# Reading the interface of a minibinder against a MalT-like TPR protein

The target was a MalT-like TPR region domain-containing protein from sordariomyceta, possibly a single domain of it: MAQSSEAVRYSQGNKNIGAARDFPWEHAVPQNRFWDDLPFTVGRNFLSLFGADEQPPPSFDDAQSGALSKTEKLQLLLKILRERLATKEADAAPQTFYDVDYEAWNKTWLAIAGIQHELGDAAEEETLRMLIERRKDPSNLSHLHSLCGVLLNQGRYREAETSEVAVREWLDGKLGRESPQALAARRMIAQAVWMQGRRAEAEQLMEEVGRIIERTADDSPYAVYRDQQREMTDELWEKLRKEDDG

The starting minibinder had 65 residues: MPKRYSQILRYLLKYVPISRKTRRQIREELEIVAKLGEFGYEELAAEALELFVEAILKQVKRENA

In silico complex, binder last:
């Protein structure tokens, strides 16, 4: 969410993969320019909130939608999510939506964060910090990972570095050091370190990323990513050297 | 092309001439993504699937070049 154009999108799988099944979490996204230009997880997180019994969200396929800009479409989606929150809070009263249905609350706010990201809305950080603070599973660092991307984009490199080190440790444990996500975390740390002026240290971190990529065994399930991860690493180097701290 | 990345992989398995190695990689990745499919990892799994589709499509192009 907070990463650049090479950012990765996530969703949940299921156990019957070999039977050519759709994953329960992999929702259809309308096929048009608006939805195609969004990061997949942004579109998926929004669309997955609506059950078959609910009024469908806008597809943006009609002629009326052609008059709306991308920004106007994103603002409409955000408005829909805010109205959904208001309805859920009213239905839960005198309790809160959070108390009644944490999973739905979390998914709704995560969808809001995704739209805020695409709008460049400064409120994204506040949303992510609220999600982090109110996690029911404190070991899940996915929202912190998203926040670190926001911090990097804002030039808050020391805070991003500290937080992403924790994320990297978590991803190493969950997915392994050779996973694309753990490699991305290492690259984010290297970026933060480089932008703070610690150039030699950042170079050593990026060299470590390279070593992990090249030493991934050919029979590892992560071997398929070798060329891709090498390209992503090279692209980051090109970006950093062009953007020199001056 | 459909935005369901699992459907893209199933299309490759059914309709595209791909190597035995590539078939194995696709099936292994679908298993990994399913194993990631627990509470709190949906976003990680989707991103992994997207990255894999990008990587495997380049591999298929190279095999067929």
């Amino acid at each position: 969410m907070a990463q650049s154009s090479e950012a990765v999108r996530y969703s949940q799988g299921n156990k019957n993969i070999g039977a050519a099944r759709d994953f329960p979490w992999e929702h259809a996204v309308p096929q048009n320019r608006f939805w195609d230009d969004l990061p997949f997880t942004v579109g998926r997180n929004f669309l997955s909130l609506f059950g078959a019994d609910e009024q469908p969200p806008p597809s943006f396929d009609d002629a009326q939608s052609g008059a709306l800009s991308k920004t106007e479409k994103l603002q409409l989606l955000l408005k829909i999510l805010r109205e959904r929150l208001a309805t859920k809070e009213a239905d839960a009263a005198p309790q809160t939506f959070y108390d009644v249905d944490y999973e739905a609350w979390n998914k709704t706010w995560l969808a809001i964060a995704g739209i805020q990201h695409e709008l460049g809305d400064a409120a994204e950080e506040e949303t992510l910090r609220m999600l982090i603070e109110r996690r029911k599973d404190p070991s899940n660092l996915s929202h912190l990972h998203s926040l670190c991307g926001v911090l990097l984009n804002q030039g808050r490199y020391r805070e991003a570095e500290t937080s992403e080190v924790a994320v990297r440790e978590w991803l190493d444990g969950k997915l392994g050091r050779e996973s694309p996500q753990a490699l991305a975390a290492r690259r984010m740390i290297a970026q933060a370190v480089w932008m703070q002026g610690r150039r030699a240290e950042a170079e050593q971190l990026m060299e470590e990323v390279g070593r992990i990529i090249e030493r991934t065994a050919d029979d590892s399930p992560y071997a398929v990513y070798r060329d891709q991860q090498r390209e992503m690493t090279d692209e980051l180097w090109e970006k950093l050297r062009k953007e020199d701290d001056g | 092309m459909p935005k369901r990345y699992s459907q893209i992989l199933r299309y490759l398995l059914k309709y595209v001439p791909i190597s035995r190695k590539t078939r194995r990689q696709i099936r292994e990745e679908l298993e990994i993504v399913a194993k990631l499919g627990e509470f709190g990892y949906e976003e990680l799994a989707a991103e992994a699937l997207e990255l894999f589709v990008e990587a495997i499509l380049k591999q298929v192009k190279r095999e067929n070049a």

The site combined a target loop bearing Asp22, Phe23, Trp25 and Glu26 with helical surfaces around Phe40, Trp170, Gln181 and Tyr225. The binder's N-terminus and helix 1 lay against the loop, while helices 2 and 3 spanned both regions. The structures and outcomes described here were all computed, with no affinity measurement behind them. Each design was compared with the incumbent, the best one up to that point.

## The contact face of helix 3

The first design, binder Ala55→Lys, was a far poorer predicted binder than the start. Alanine had rested against target Gln228, and with lysine the complex could not be modelled reliably. A long, charged side chain probably found no room where a methyl group had sat.

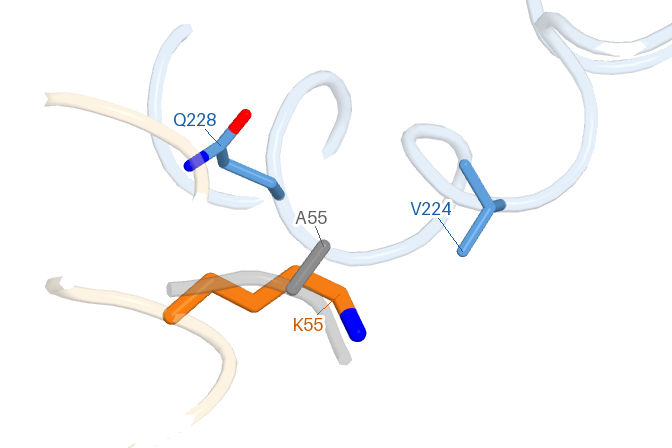
Binder Ala55→Lys beside target Val224 and Gln228, with the old side chain gray, the new one orange and target residues blue. The close-ups each come from a single predicted structure, whose polar contacts are dashed; some don't hold up in repeat predictions, and the text doesn't count them.

Binder Leu49→Asn was predicted to be very harmful. The leucine had lain against target Phe23, and the mutant had no dependable placement. Asparagine is similar in size, so the likely problem was polarity: its amide needs hydrogen-bond partners that a phenyl ring cannot readily supply.

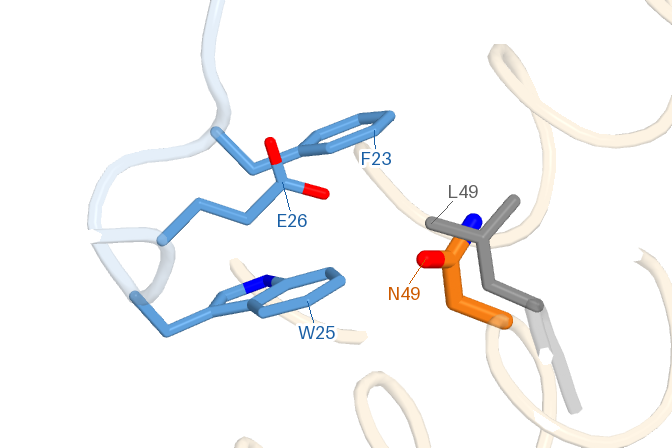
Binder Leu49→Asn with target Phe23, Trp25 and Glu26.

One turn along the binder helix, Phe52→Asn also gave a much poorer predicted binder. The ring had covered target Val224 and Tyr225, and no convincing complex emerged without it. A small amide presumably could not replace that broad nonpolar surface.

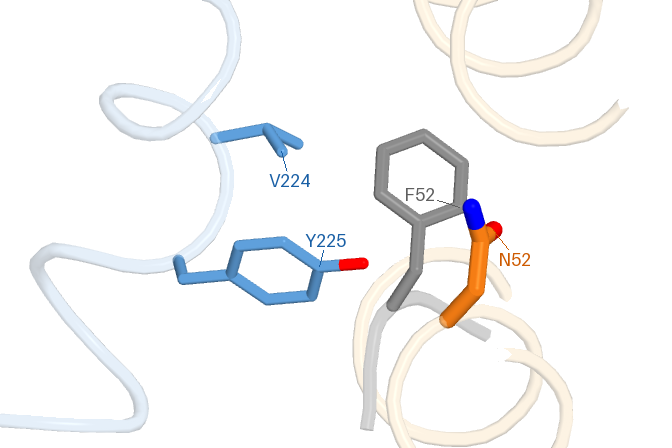
Binder Phe52→Asn next to target Val224 and Tyr225.

## Around the turn between helices 2 and 3

In the binder's connecting loop, Gly40→Thr was predicted to do severe harm. Glycine had made no consistent target contact, yet the mutant could not be placed with confidence, so the contacts offered no explanation. The turn may need backbone angles that glycine adopts easily and a β-branched residue resists.

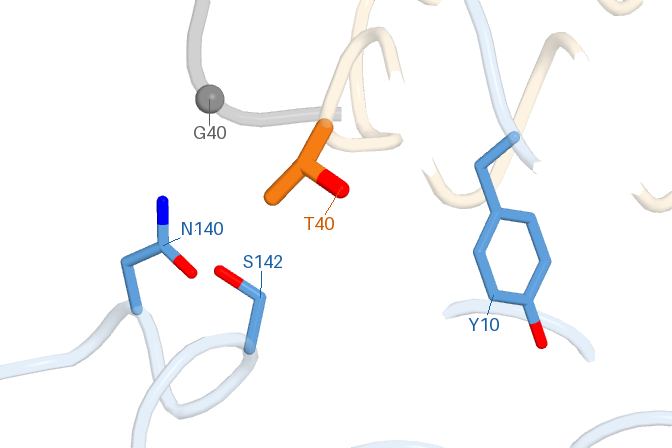
Binder Gly40→Thr, laid onto the earlier design's pose, near target Tyr10, Asn140 and Ser142.

Binder Glu38→Asp, at the end of helix 2, was predicted to be harmless but no improvement, leaving the start as incumbent. Glutamate had lacked a regular partner, whereas aspartate formed a salt bridge with target Arg21. The binder also shifted, and its Leu51 lost contact with target Tyr225, perhaps cancelling any gain.

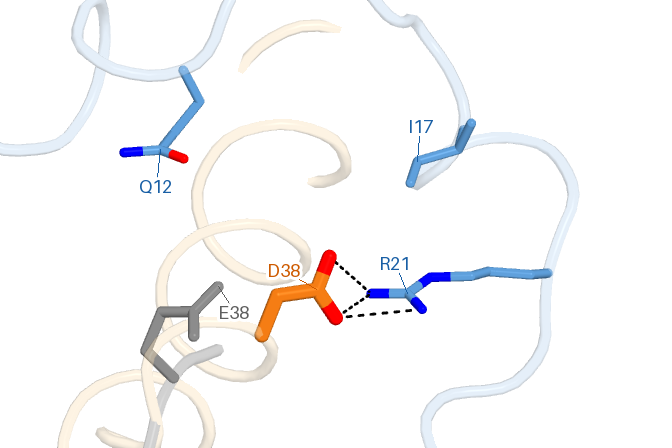
Binder Glu38→Asp with target Gln12, Ile17 and Arg21.

## Helix 3 and the N-terminal segment

Binder Ala48→Ser gave a better predicted binder and became the incumbent. Alanine had only grazed target Gln181 and Tyr225; serine hydrogen-bonded to Gln181. Nearby, binder Leu44 gained contact with target Leu175, and binder Glu47 with target Gln181. The hydroxyl seemed to satisfy a polar neighbor while adding very little bulk.

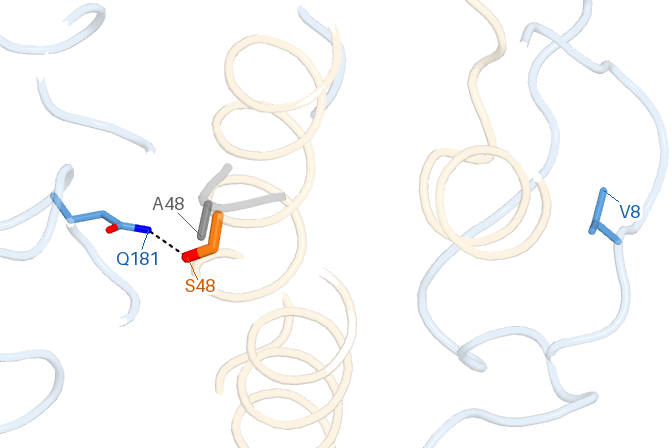
Binder Ala48→Ser beside target Val8 and Gln181.

On that background, binder Arg4→Thr was predicted to be neutral and was not kept. Arginine had formed a salt bridge with target Asp22 and lain along Glu26, His27 and Ala28. Threonine retained those last three contacts in a shifted pose but gave up Asp22, suggesting that the ion pair was dispensable.

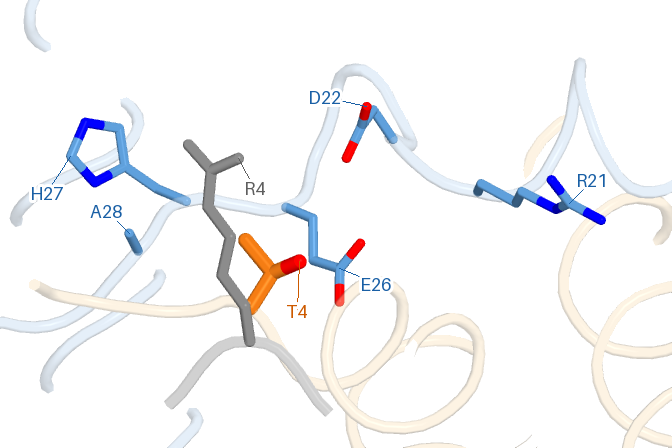
Binder Arg4→Thr with target Arg21, Asp22, Glu26, His27 and Ala28.

Back in helix 3, binder Leu49→Arg was predicted to be strongly harmful. In the incumbent, leucine had nestled against target Phe23 and Trp25; arginine left no trustworthy arrangement of the two chains. Taken with the asparagine result, this suggested that the aromatic patch needed a hydrophobic partner, a role that arginine's aliphatic stem could not fill with a charge attached.

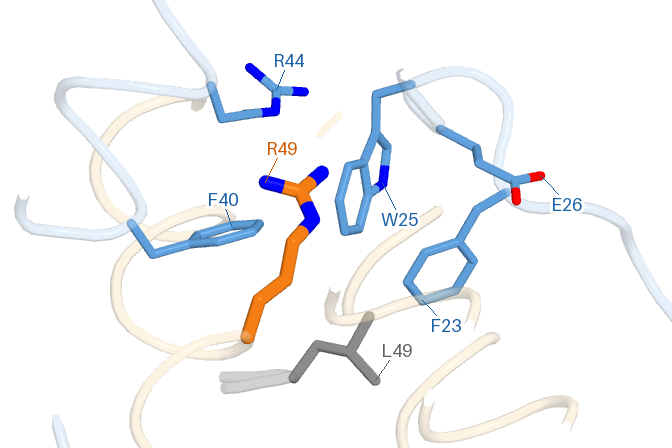
Binder Leu49→Arg among target Phe23, Trp25, Glu26, Phe40 and Arg44.

Near the binder's C-terminus, Arg62→Pro made a poorer predicted binder. Arginine had only brushed target Asp227 in the incumbent, and proline made no lasting contact. Losses appeared farther away, between binder Leu44, Glu50 and Leu51 and target Leu175, Phe40 and Tyr225, respectively. Proline lacks the amide hydrogen used in helical bonding and may have disturbed how helix 3 was seated.

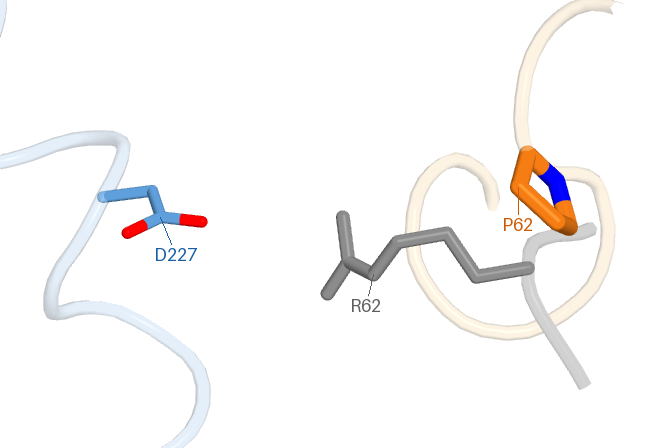
Binder Arg62→Pro near target Asp227.

In helix 1, binder Ser6→Glu was predicted to be harmful. Serine had touched target Phe23 and held Glu26 through both backbone and side-chain hydrogen bonds. Glutamate reached target Phe23 and Trp25 but made neither bond. The binder moved, picking up contacts along helix 3 while its Arg4 lost those with target Asp22, Glu26 and Ala28. A carboxylate was probably unwelcome beside this already acidic loop.

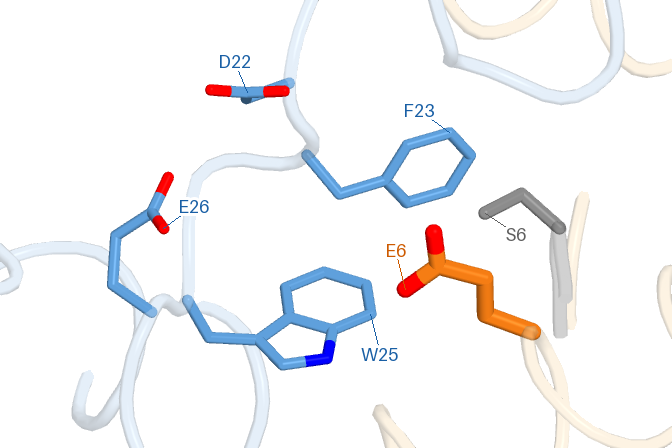
Binder Ser6→Glu with target Asp22, Phe23, Trp25 and Glu26.

## Helix 2 beside the target's Pro221 loop

Binder Glu28→Arg was predicted to be helpful and joined Ser48 in the incumbent. Glutamate had scarcely reached target Pro221. Arginine lay against that ring and hydrogen-bonded to the backbone of target Asp219, although binder Leu44 lost its contact with target Leu175. Greater reach and the ability to donate hydrogen bonds plausibly explained the gain, perhaps aided by reversing the charge near an aspartate.

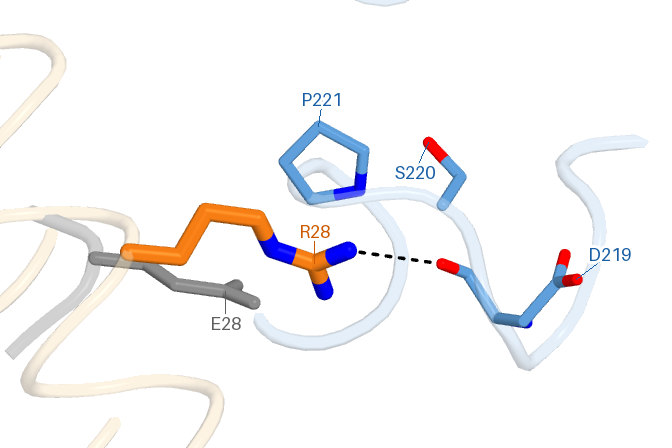
Binder Glu28→Arg alongside target Asp219, Ser220 and Pro221.

## The acidic loop and the target's Gln228 helix

The design carrying binder Tyr5→Asn was a better predicted binder and took over as incumbent. Both residues made the same backbone hydrogen bond to target Glu26. The only addition placed binder Glu42 near target Glu103, a pairing of like charges, so the contacts did not account for the improvement.

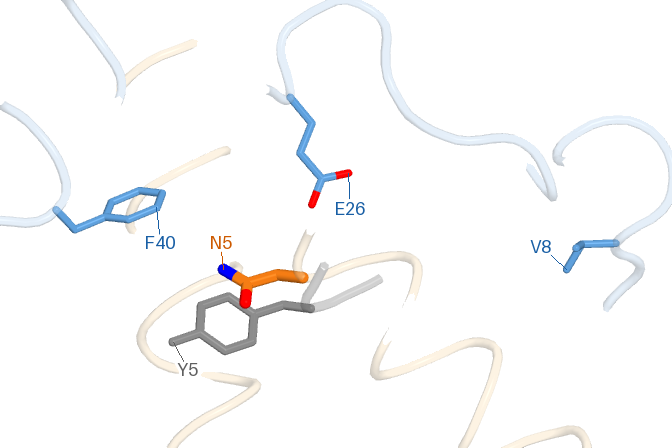
Binder Tyr5→Asn with target Val8, Glu26 and Phe40.

Next door, binder Ser6→Asp produced a far poorer predicted binder. Serine had hydrogen-bonded to target Asp22 and Glu26 and touched Phe23, while aspartate held no stable contact. In the altered pose, binder Val33 left target Phe23 and Trp25, and binder Arg28 lost its bond to target Asp219. New contacts at the start of helix 3 did not compensate. Both acidic replacements thus pointed toward repulsion by the loop and loss of a useful hydroxyl.

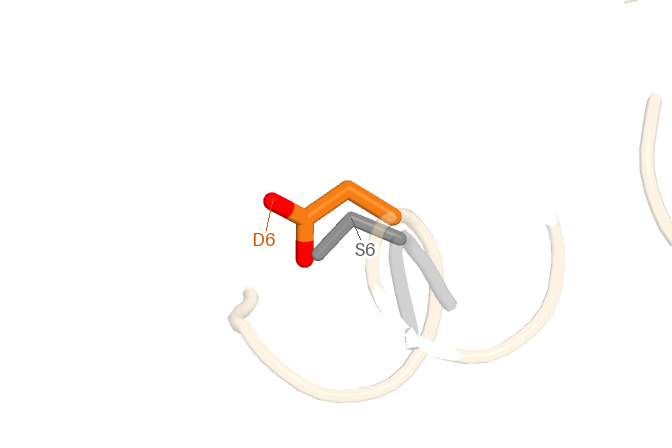
Binder Ser6→Asp, with the old binder laid onto the new pose and no target residue close enough to draw.

Binder Ala55→Val was predicted to be harmful. Alanine had touched target Val224 in this incumbent, and valine extended that to Tyr225 and Gln228. However, hydrogen bonds from binder Glu29 to target Tyr225 and from binder Leu51 to target Gln228 disappeared, as did the salt bridge between binder Lys58 and target Glu231. The added bulk probably pried these polar pairs apart, consistent with the larger penalty for lysine.

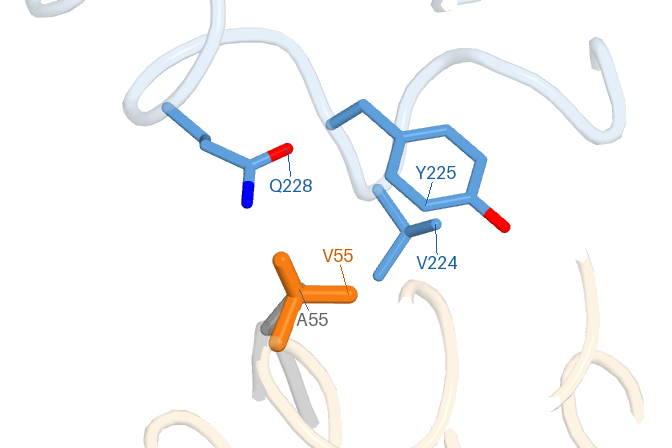
Binder Ala55→Val against target Val224, Tyr225 and Gln228.

Binder Arg4→Thr, now tried alongside Asn5 and Arg28, was predicted to be helpful and was carried forward. Threonine again kept target Glu26, His27 and Ala28 and gave up the salt bridge to Asp22. The pose shifted, and binder Glu43 gained contact with target Leu110. Since the local exchange matched the earlier neutral one, the benefit apparently depended on the intervening mutations, though it could not be assigned to either alone.

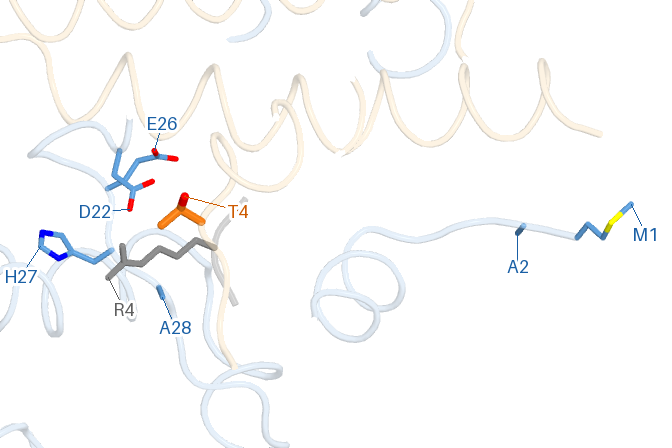
Binder Arg4→Thr with target Met1, Ala2, Asp22, Glu26, His27 and Ala28.

Binder Ile8→Thr, in helix 1, was predicted to be harmless, with no gain to displace the incumbent. Neither side chain engaged the target consistently, which may explain the tolerance. The binder shifted and its Pro2 and Thr4 slipped off target Ala28, at no evident cost.

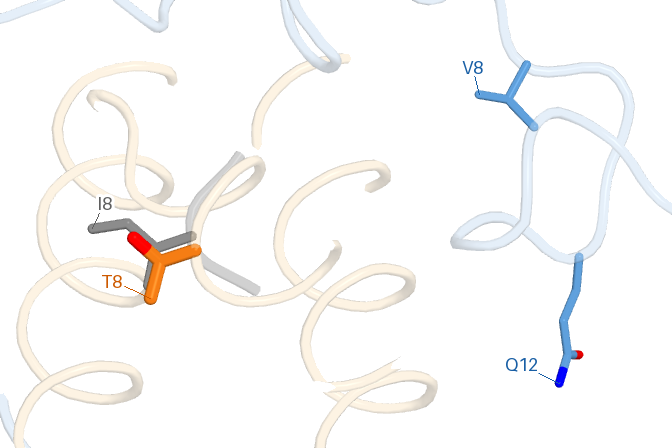
Binder Ile8→Thr near target Val8 and Gln12.

## The whole interface

The best design combined Arg4→Thr, Tyr5→Asn, Glu28→Arg and Ala48→Ser. It was a far better predicted binder than the start, with a confidently modelled interface.

Its sequence was: MPKTNSQILRYLLKYVPISRKTRRQIRRELEIVAKLGEFGYEELAAESLELFVEAILKQVKRENA

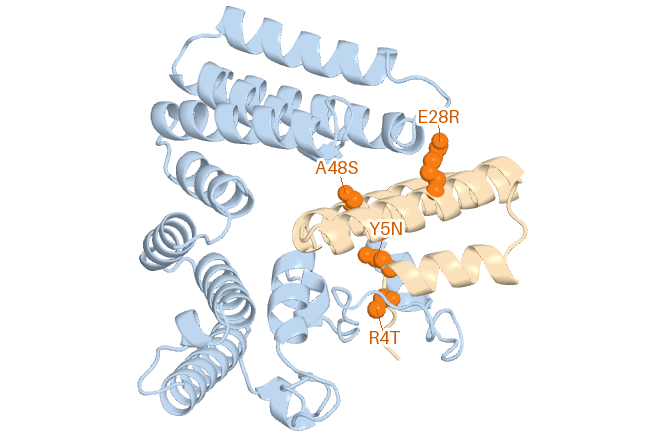
The whole final complex, with the target pale blue, the binder pale orange and side chains that differ from the start as orange spheres.

The predictions favored a hydrophobic center on helix 3, with binder Leu49 against target Phe23 and Trp25 and binder Phe52 against target Val224 and Tyr225. Binder Val33, Tyr41, Leu44 and Leu51 extended the packing but were never varied. Around that center, the preference was for well-placed hydrogen-bonding groups: small serines at binder positions 6 and 48 for target Glu26 and Gln181, and a long arginine at binder position 28 for the backbone of target Asp219. Asparagine was favored at binder position 5 for unclear reasons, and threonine at 4 only in the later background.

The predictions also favored keeping the binder's small Ala55 and the Gly40 in its turn. The binder changes to avoid were polar or charged residues at 49, a small polar residue at 52, extra bulk at 55, threonine at 40, an acid at 6 and proline at 62 in helix 3.